# Designing a minibinder against a Lentisphaerota acylphosphatase

The target is an acylphosphatase from Lentisphaerota.

Target sequence: MKIQYEAYLVKITGRVTGVGFRYCTRDFVGQFSEVRGYVRNVASGEVEVLLQGKKEHLDVILAWLAHGPSYARVDEIKINIIPLSDELGYFKIK

Starting binder: MSELEEAIELFRVLSEARLRNLIPPDIRIRLYDVEVEGNEIIFRYALSDGDRATFVVTIKEGPTREYTLRLVN

Backbone model:
Amino acid sequence: MKIQYEAYLVKITGRVTGVGFRYCTRDFVGQFSEVRGYVRNVASGEVEVLLQGKKEHLDVILAWLAHGPSYARVDEIKINIIPLSDELGYFKIK
Amino acid sequence: MSELEEAIELFRVLSEARLRNLIPPDIRIRLYDVEVEGNEIIFRYALSDGDRATFVVTIKEGPTREYTLRLVN
Repeated sequence: MKIQYEAYLVKITGRVTGVGFRYCTRDFVGQFSEVRGYVRNVASGEVEVLLQGKKEHLDVILAWLAHGPSYARVDEIKINIIPLSDELGYFKIK
Repeated sequence: MSELEEAIELFRVLSEARLRNLIPPDIRIRLYDVEVEGNEIIFRYALSDGDRATFVVTIKEGPTREYTLRLVN
């Protein structure tokens, strides 16, 4: 059994601000208590999600982020695979 | 080529999830082609209603590698 840890900086554009995206993301990610990082609005129509944790958990989270809450419309997803960091706290809204 | 293979696996999952959310649940989807061309990974889907969907992942080099997934018709 191989356990992989990854860190992704995810930028999502579309109708993703003003639709509960950050709150739904926190609630969904909260199912995976070991995942660290944050979600924040960076501009109108742009949300940034930093995810660090077990790859199998991150893959489930990313699949959910592809749609988000029911009123969201995701137009584009950008992912940077970044180095792991020991300085990340539990997942939170910033 | 394990980094490329990992990216293909990740974006196969993401593109399928996006497509599933864009179409009615009774429409079946089938990935029939994955092509790597230059700085792009191209995923081509056939839909059971006769339509098609293409996703493109653009790879941008930099301090960290950046992947951008977009739907292309």

All structures and outcomes here come from computer predictions, not measurements.

## Step 1: S15A

With S15A, the binder was predicted to bind more strongly. Neither residue at this position in its first helix made steady contact with the target. Elsewhere, binder E66 picked up target K78, binder Y67 lost target I81, and a like-charge pairing between binder E6 and target E6 disappeared. Alanine favors helices, so the benefit may have been indirect. S15A was kept.

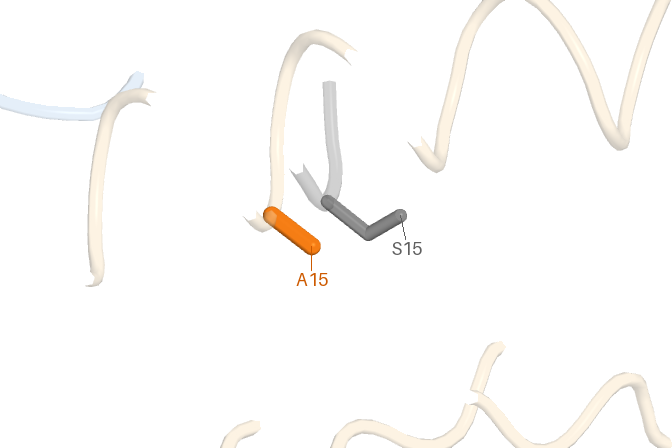
S15A, with no target residue close enough to draw; close-ups show the old side chain in gray, the new one in orange and target residues in blue. The close-ups each come from a single predicted structure, whose polar contacts are dashed; some don't hold up in repeat predictions, and the text doesn't count them.

## Step 2: E66Y

Against the best design so far, E66Y ranked far lower for predicted binding. The glutamate, on the binder's fourth strand, had rested against target K78 and N80. Tyrosine gave no reliable pose, perhaps because it removed a negative charge beside that lysine and added bulk.

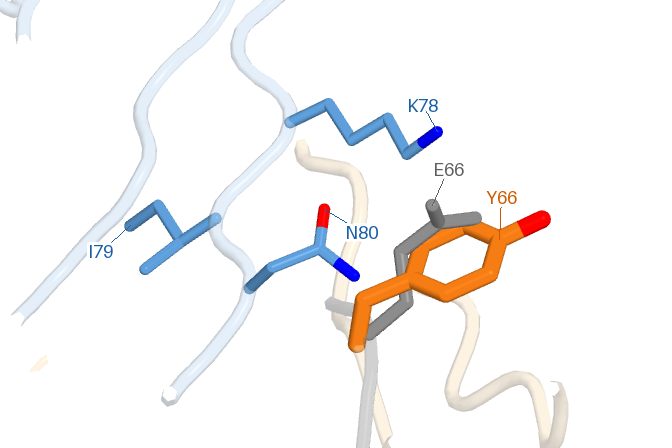
E66Y beside target K78, I79 and N80.

## Step 3: R65K

R65K left predicted binding about level and was not kept. In this binder loop, arginine and lysine made the same backbone hydrogen bond with target I81, an interaction that needs no particular side chain.

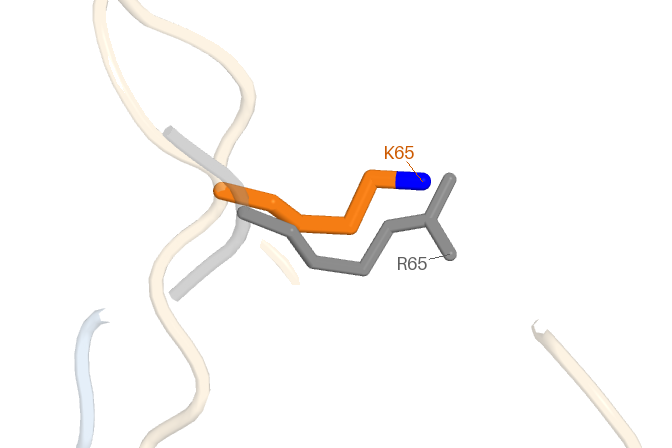
R65K, with no target residue near enough to show.

## Step 4: L22R

Adding L22R was expected to strengthen binding. Neither side chain at this spot in the binder's first helix touched the target steadily, so the contacts don't explain the gain. The best design so far now carried S15A+L22R.

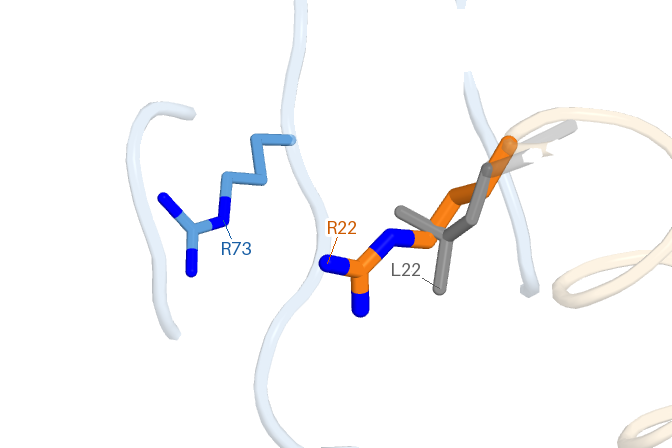
L22R near target R73.

## Step 5: E66K

E66K placed far below the best design so far in predicted binding. The lysine still touched target N80 but lost K78, which binder T68 contacted instead. Reversing the charge probably turned an attraction to K78 into a repulsion.

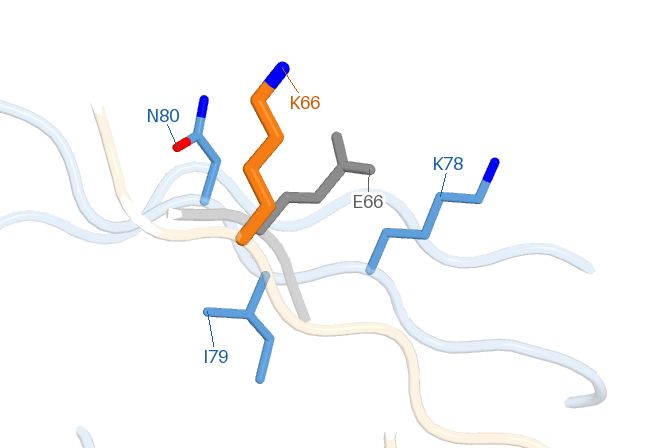
E66K with target K78, I79 and N80.

## Step 6: Y67Q

Modelled binding deteriorated sharply with Y67Q. The tyrosine's backbone had been hydrogen-bonded to that of target I79, pairing the binder's fourth strand with a target strand. Glutamine could in principle do the same, yet no dependable pose emerged, suggesting that the ring helped support the arrangement.

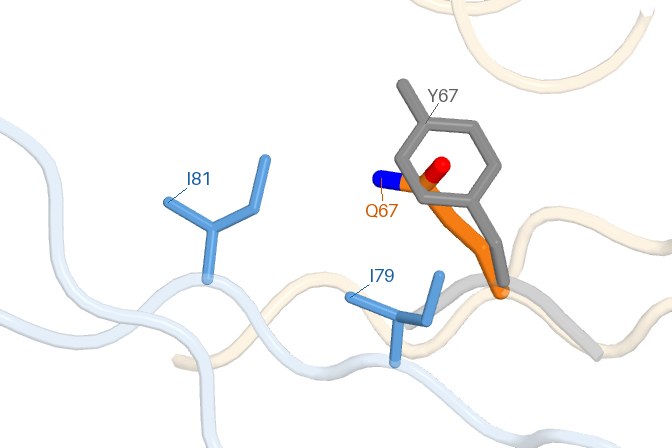
Y67Q near target I79 and I81.

## Step 7: A17L

Given A17L, the binder was predicted to bind much less strongly. The alanine, in its first helix, had only grazed A63 and H67 on the target's helix. Leucine pressed against A63, and its bulk may have kept the helices from settling together.

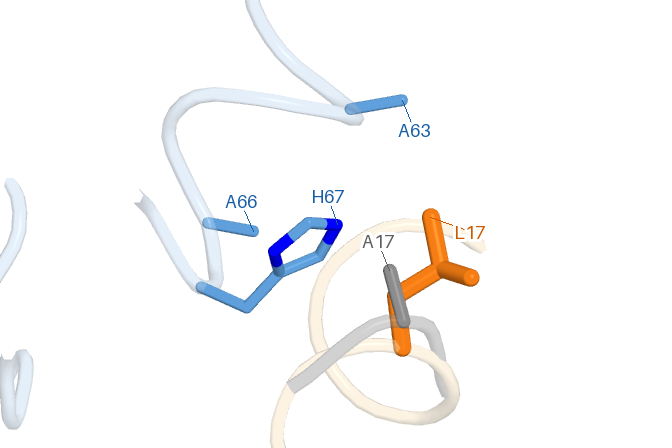
A17L facing target A63, A66 and H67.

## Step 8: Y67I

Compared with the best design so far, Y67I ranked far lower for predicted binding. The backbone bond to target I79 survived, but the binder's helix lost packing: L10 with target L62, F11 with I79, and L14 with A66. New contacts from binder R22 to target D75 (a salt bridge) and from binder T68 to target K78 did not compensate. Alongside Y67Q, this suggests that the tyrosine offered support that neither a polar nor a branched hydrophobic side chain could replace.

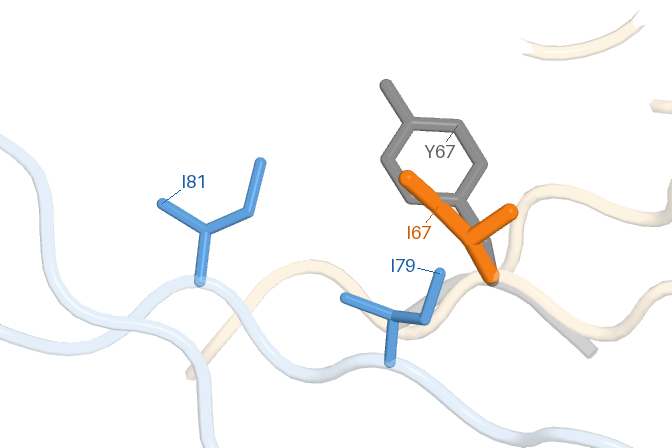
Y67I near target I79 and I81.

## Step 9: T68Y

T68Y brought a large drop in predicted binding. The threonine, on the binder's pairing strand, had lain against target E76, while tyrosine yielded no trustworthy pose. A compact residue that favors strands may fit here better than a large ring.

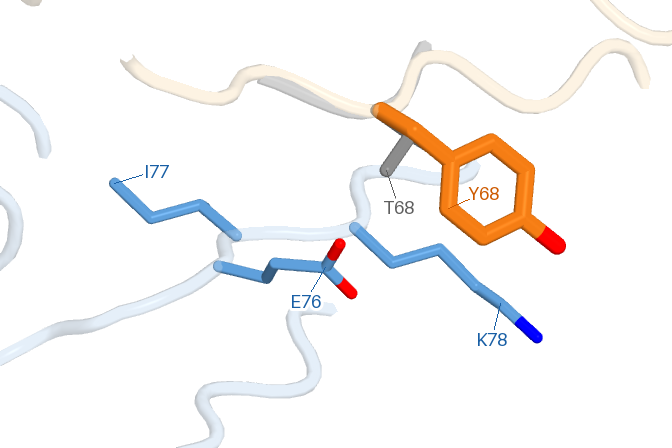
T68Y opposite target E76, I77 and K78.

## Step 10: L69E

With L69E, the binder was expected to bind far more weakly. Its strand kept the backbone hydrogen bond to target I77, so the contacts offer no explanation. Placing a charge beside that hydrophobic residue may have been costly.

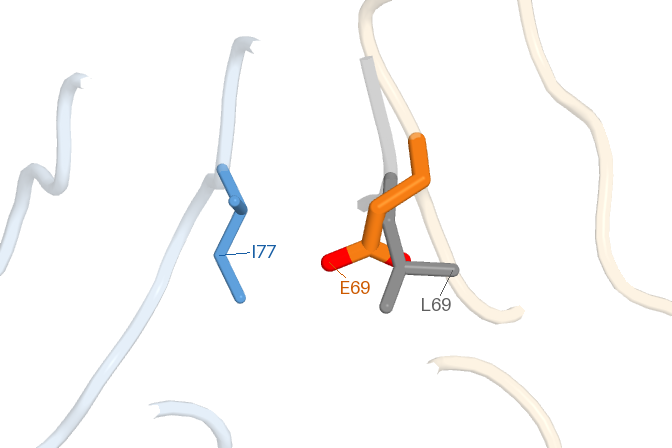
L69E beside target I77.

## Step 11: D26G

D26G ranked about equal to the best design so far in predicted binding. This binder loop position had no steady target contact before or after. Binder R22 gained a contact with target R73, to no clear benefit, and the mutation was left behind.

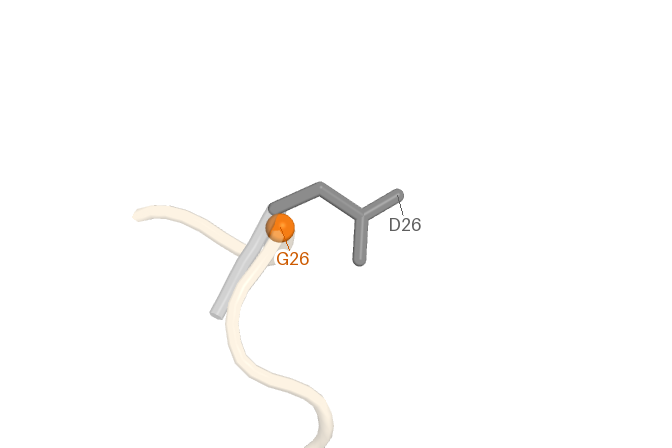
D26G, with no target residue within drawing range.

## Step 12: L14F

Computed binding fell steeply with L14F. The leucine, in the binder's first helix, had nestled against target L62, A63 and A66. Phenylalanine gave up A63 and reached I77 and I79 on the target's strand, while binder T68 gained target K78. The ring's longer reach apparently came with a poorer fit against the target's helix.

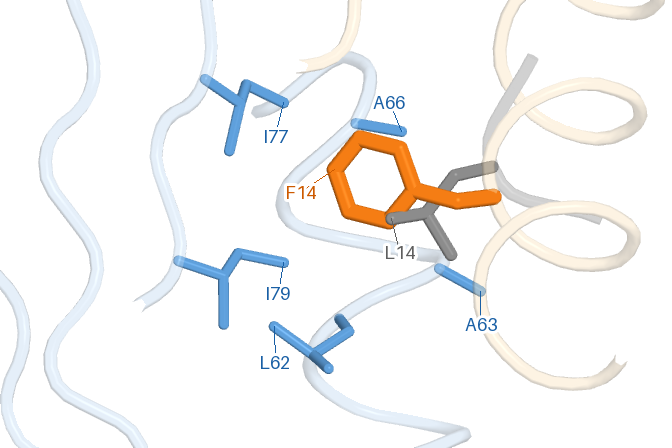
L14F among target L62, A63, A66, I77 and I79.

## Step 13: E66A

Trimming the binder's strand with E66A was predicted to weaken binding. Alanine kept the contact with target N80 but lost K78. The penalty was milder than with tyrosine or lysine, consistent with losing a helpful charge without adding bulk or repulsion.

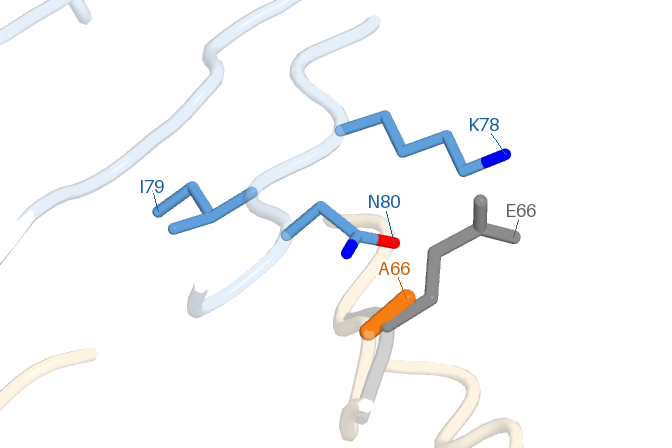
E66A alongside target K78, I79 and N80.

## Step 14: R18M

Set against the best design so far, R18M ranked far higher for predicted binding. The arginine, in the binder's first helix, had touched target A66 and D75 and hydrogen-bonded to the backbone of V74 and D75. Methionine gave up those bonds and packed against A66, V74, D75 and I77. Binder A17 also settled against target A66 and H67, and binder R20 against H67.

A flexible, uncharged side chain seems to suit this largely hydrophobic patch between the target's helix and strand, and may have let the binder's helix sit closer. R18M joined S15A+L22R.

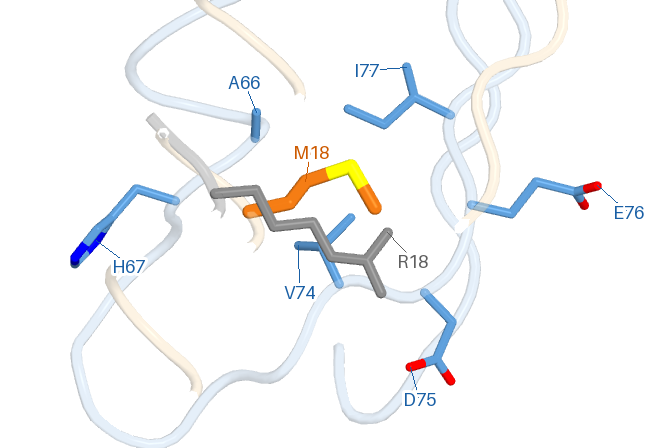
R18M with target A66, H67, V74, D75, E76 and I77.

## Step 15: F11Y

Predicted binding held roughly steady with F11Y, which was not carried forward. Either ring on the binder's helix lay against target I79, and the added hydroxyl brought no new contact.

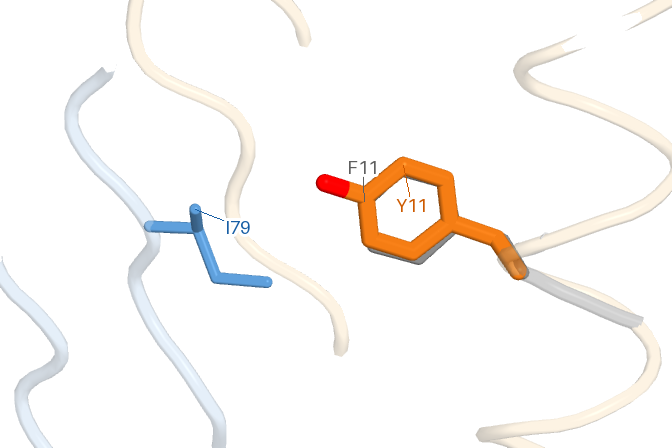
F11Y beside target I79.

## Step 16: M18Y

With M18Y, the binder was predicted to bind far less strongly. Where methionine had packed against target A66, V74, D75 and I77, tyrosine only brushed A66 and V74. Binder A17 shifted from target A66 and H67 to A63, and binder R20 lost H67. The rigid ring probably could not follow the contours that methionine had filled.

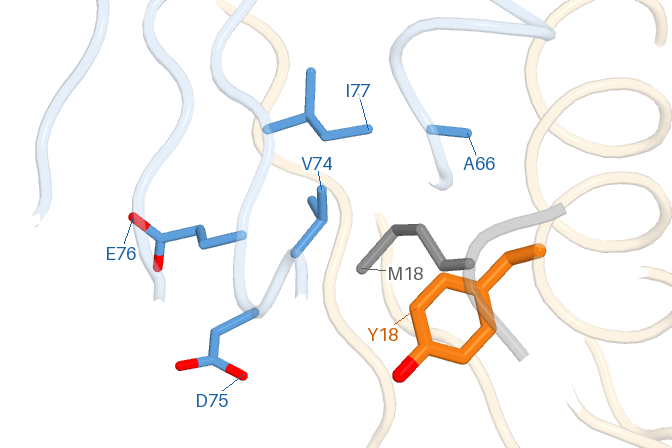
M18Y near target A66, V74, D75, E76 and I77.

## Step 17: N21K

N21K ranked about even with the best design so far for predicted binding. The asparagine, in the binder's first helix, had touched target H67 and hydrogen-bonded to the backbone of H67, P69 and A72. Lysine kept these and added a bond to the G68 backbone and contact with S70. However, binder R20 lost target H67, and binder L71 lost its backbone bond with target D75. Gains and losses may have cancelled, and N21 stayed.

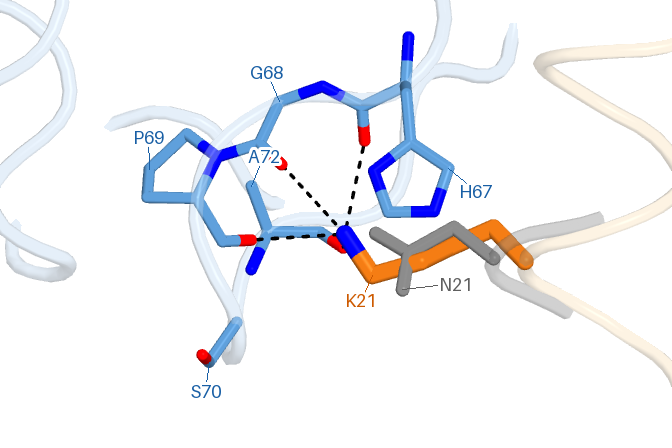
N21K with target H67, G68, P69, S70 and A72.

## Step 18: L14F

Tried with M18 in place, L14F again made modelled binding much worse. Phenylalanine kept target L62 and reached I79, but lost A63 and A66. Binder L10 also lost target D59, M18 lost V74, and N21 lost its bond to the H67 backbone. New contacts from binder R65 to target N80 and binder T68 to target K78 did not make up for this. The ring probably unseated the binder's helix.

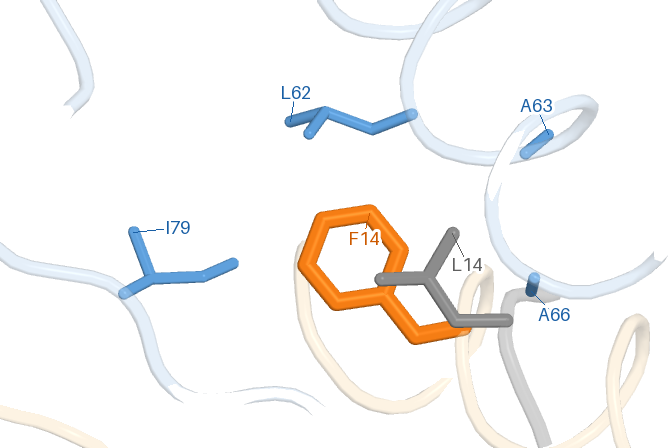
L14F among target L62, A63, A66 and I79.

## The final design

The best design overall was S15A+R18M+L22R, with a confidently modelled interface and far better predicted binding than the start. In this complex, binder R22 did engage the target, touching R73, hydrogen-bonding to the V74 backbone and forming a salt bridge with D75.

Final binder: MSELEEAIELFRVLAEAMLRNRIPPDIRIRLYDVEVEGNEIIFRYALSDGDRATFVVTIKEGPTREYTLRLVN

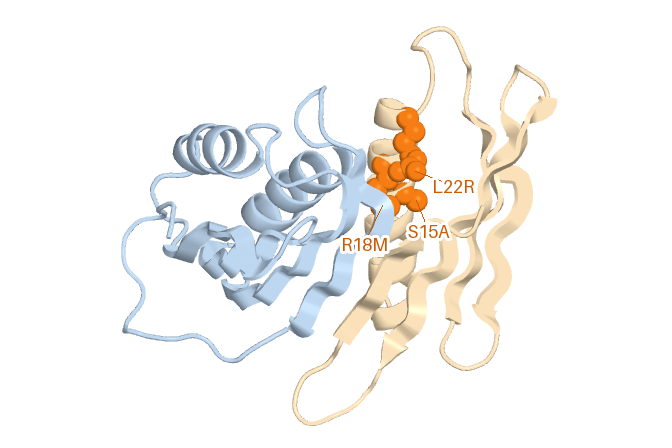
The final complex, with the target in pale blue, the binder in pale orange and the side chains that differ from the start as orange spheres.

## What this target wants

The predictions favor a binder that pairs a strand with the target's strand edge and lays a helix alongside. Binder R65, Y67, L69 and L71 supplied backbone hydrogen bonds to target I81, I79, I77 and D75. Side chains mattered along this stretch too: the models preferred glutamate at binder position 66 near target K78, tyrosine at 67, compact threonine at 68 and hydrophobic leucine at 69. Position 65 accepted arginine or lysine.

On the binder's helix, the predictions favor leucine at 14 against target L62, A63 and A66, a small alanine at 17, and above all flexible methionine at 18, reaching target A66, V74 and I77. Position 11 took either phenylalanine or tyrosine against target I79, and position 21 either asparagine or lysine to bond with the target's backbone around H67 to A72. Alanine at 15 and arginine at 22 also helped, for less certain reasons.

The models argue against aromatic rings at binder positions 14, 18, 66 and 68, extra bulk at 17, lysine or alanine at 66, glutamine or isoleucine at 67, and glutamate at 69. Reaching more target residues was not enough to improve predicted binding when it disturbed the fit elsewhere.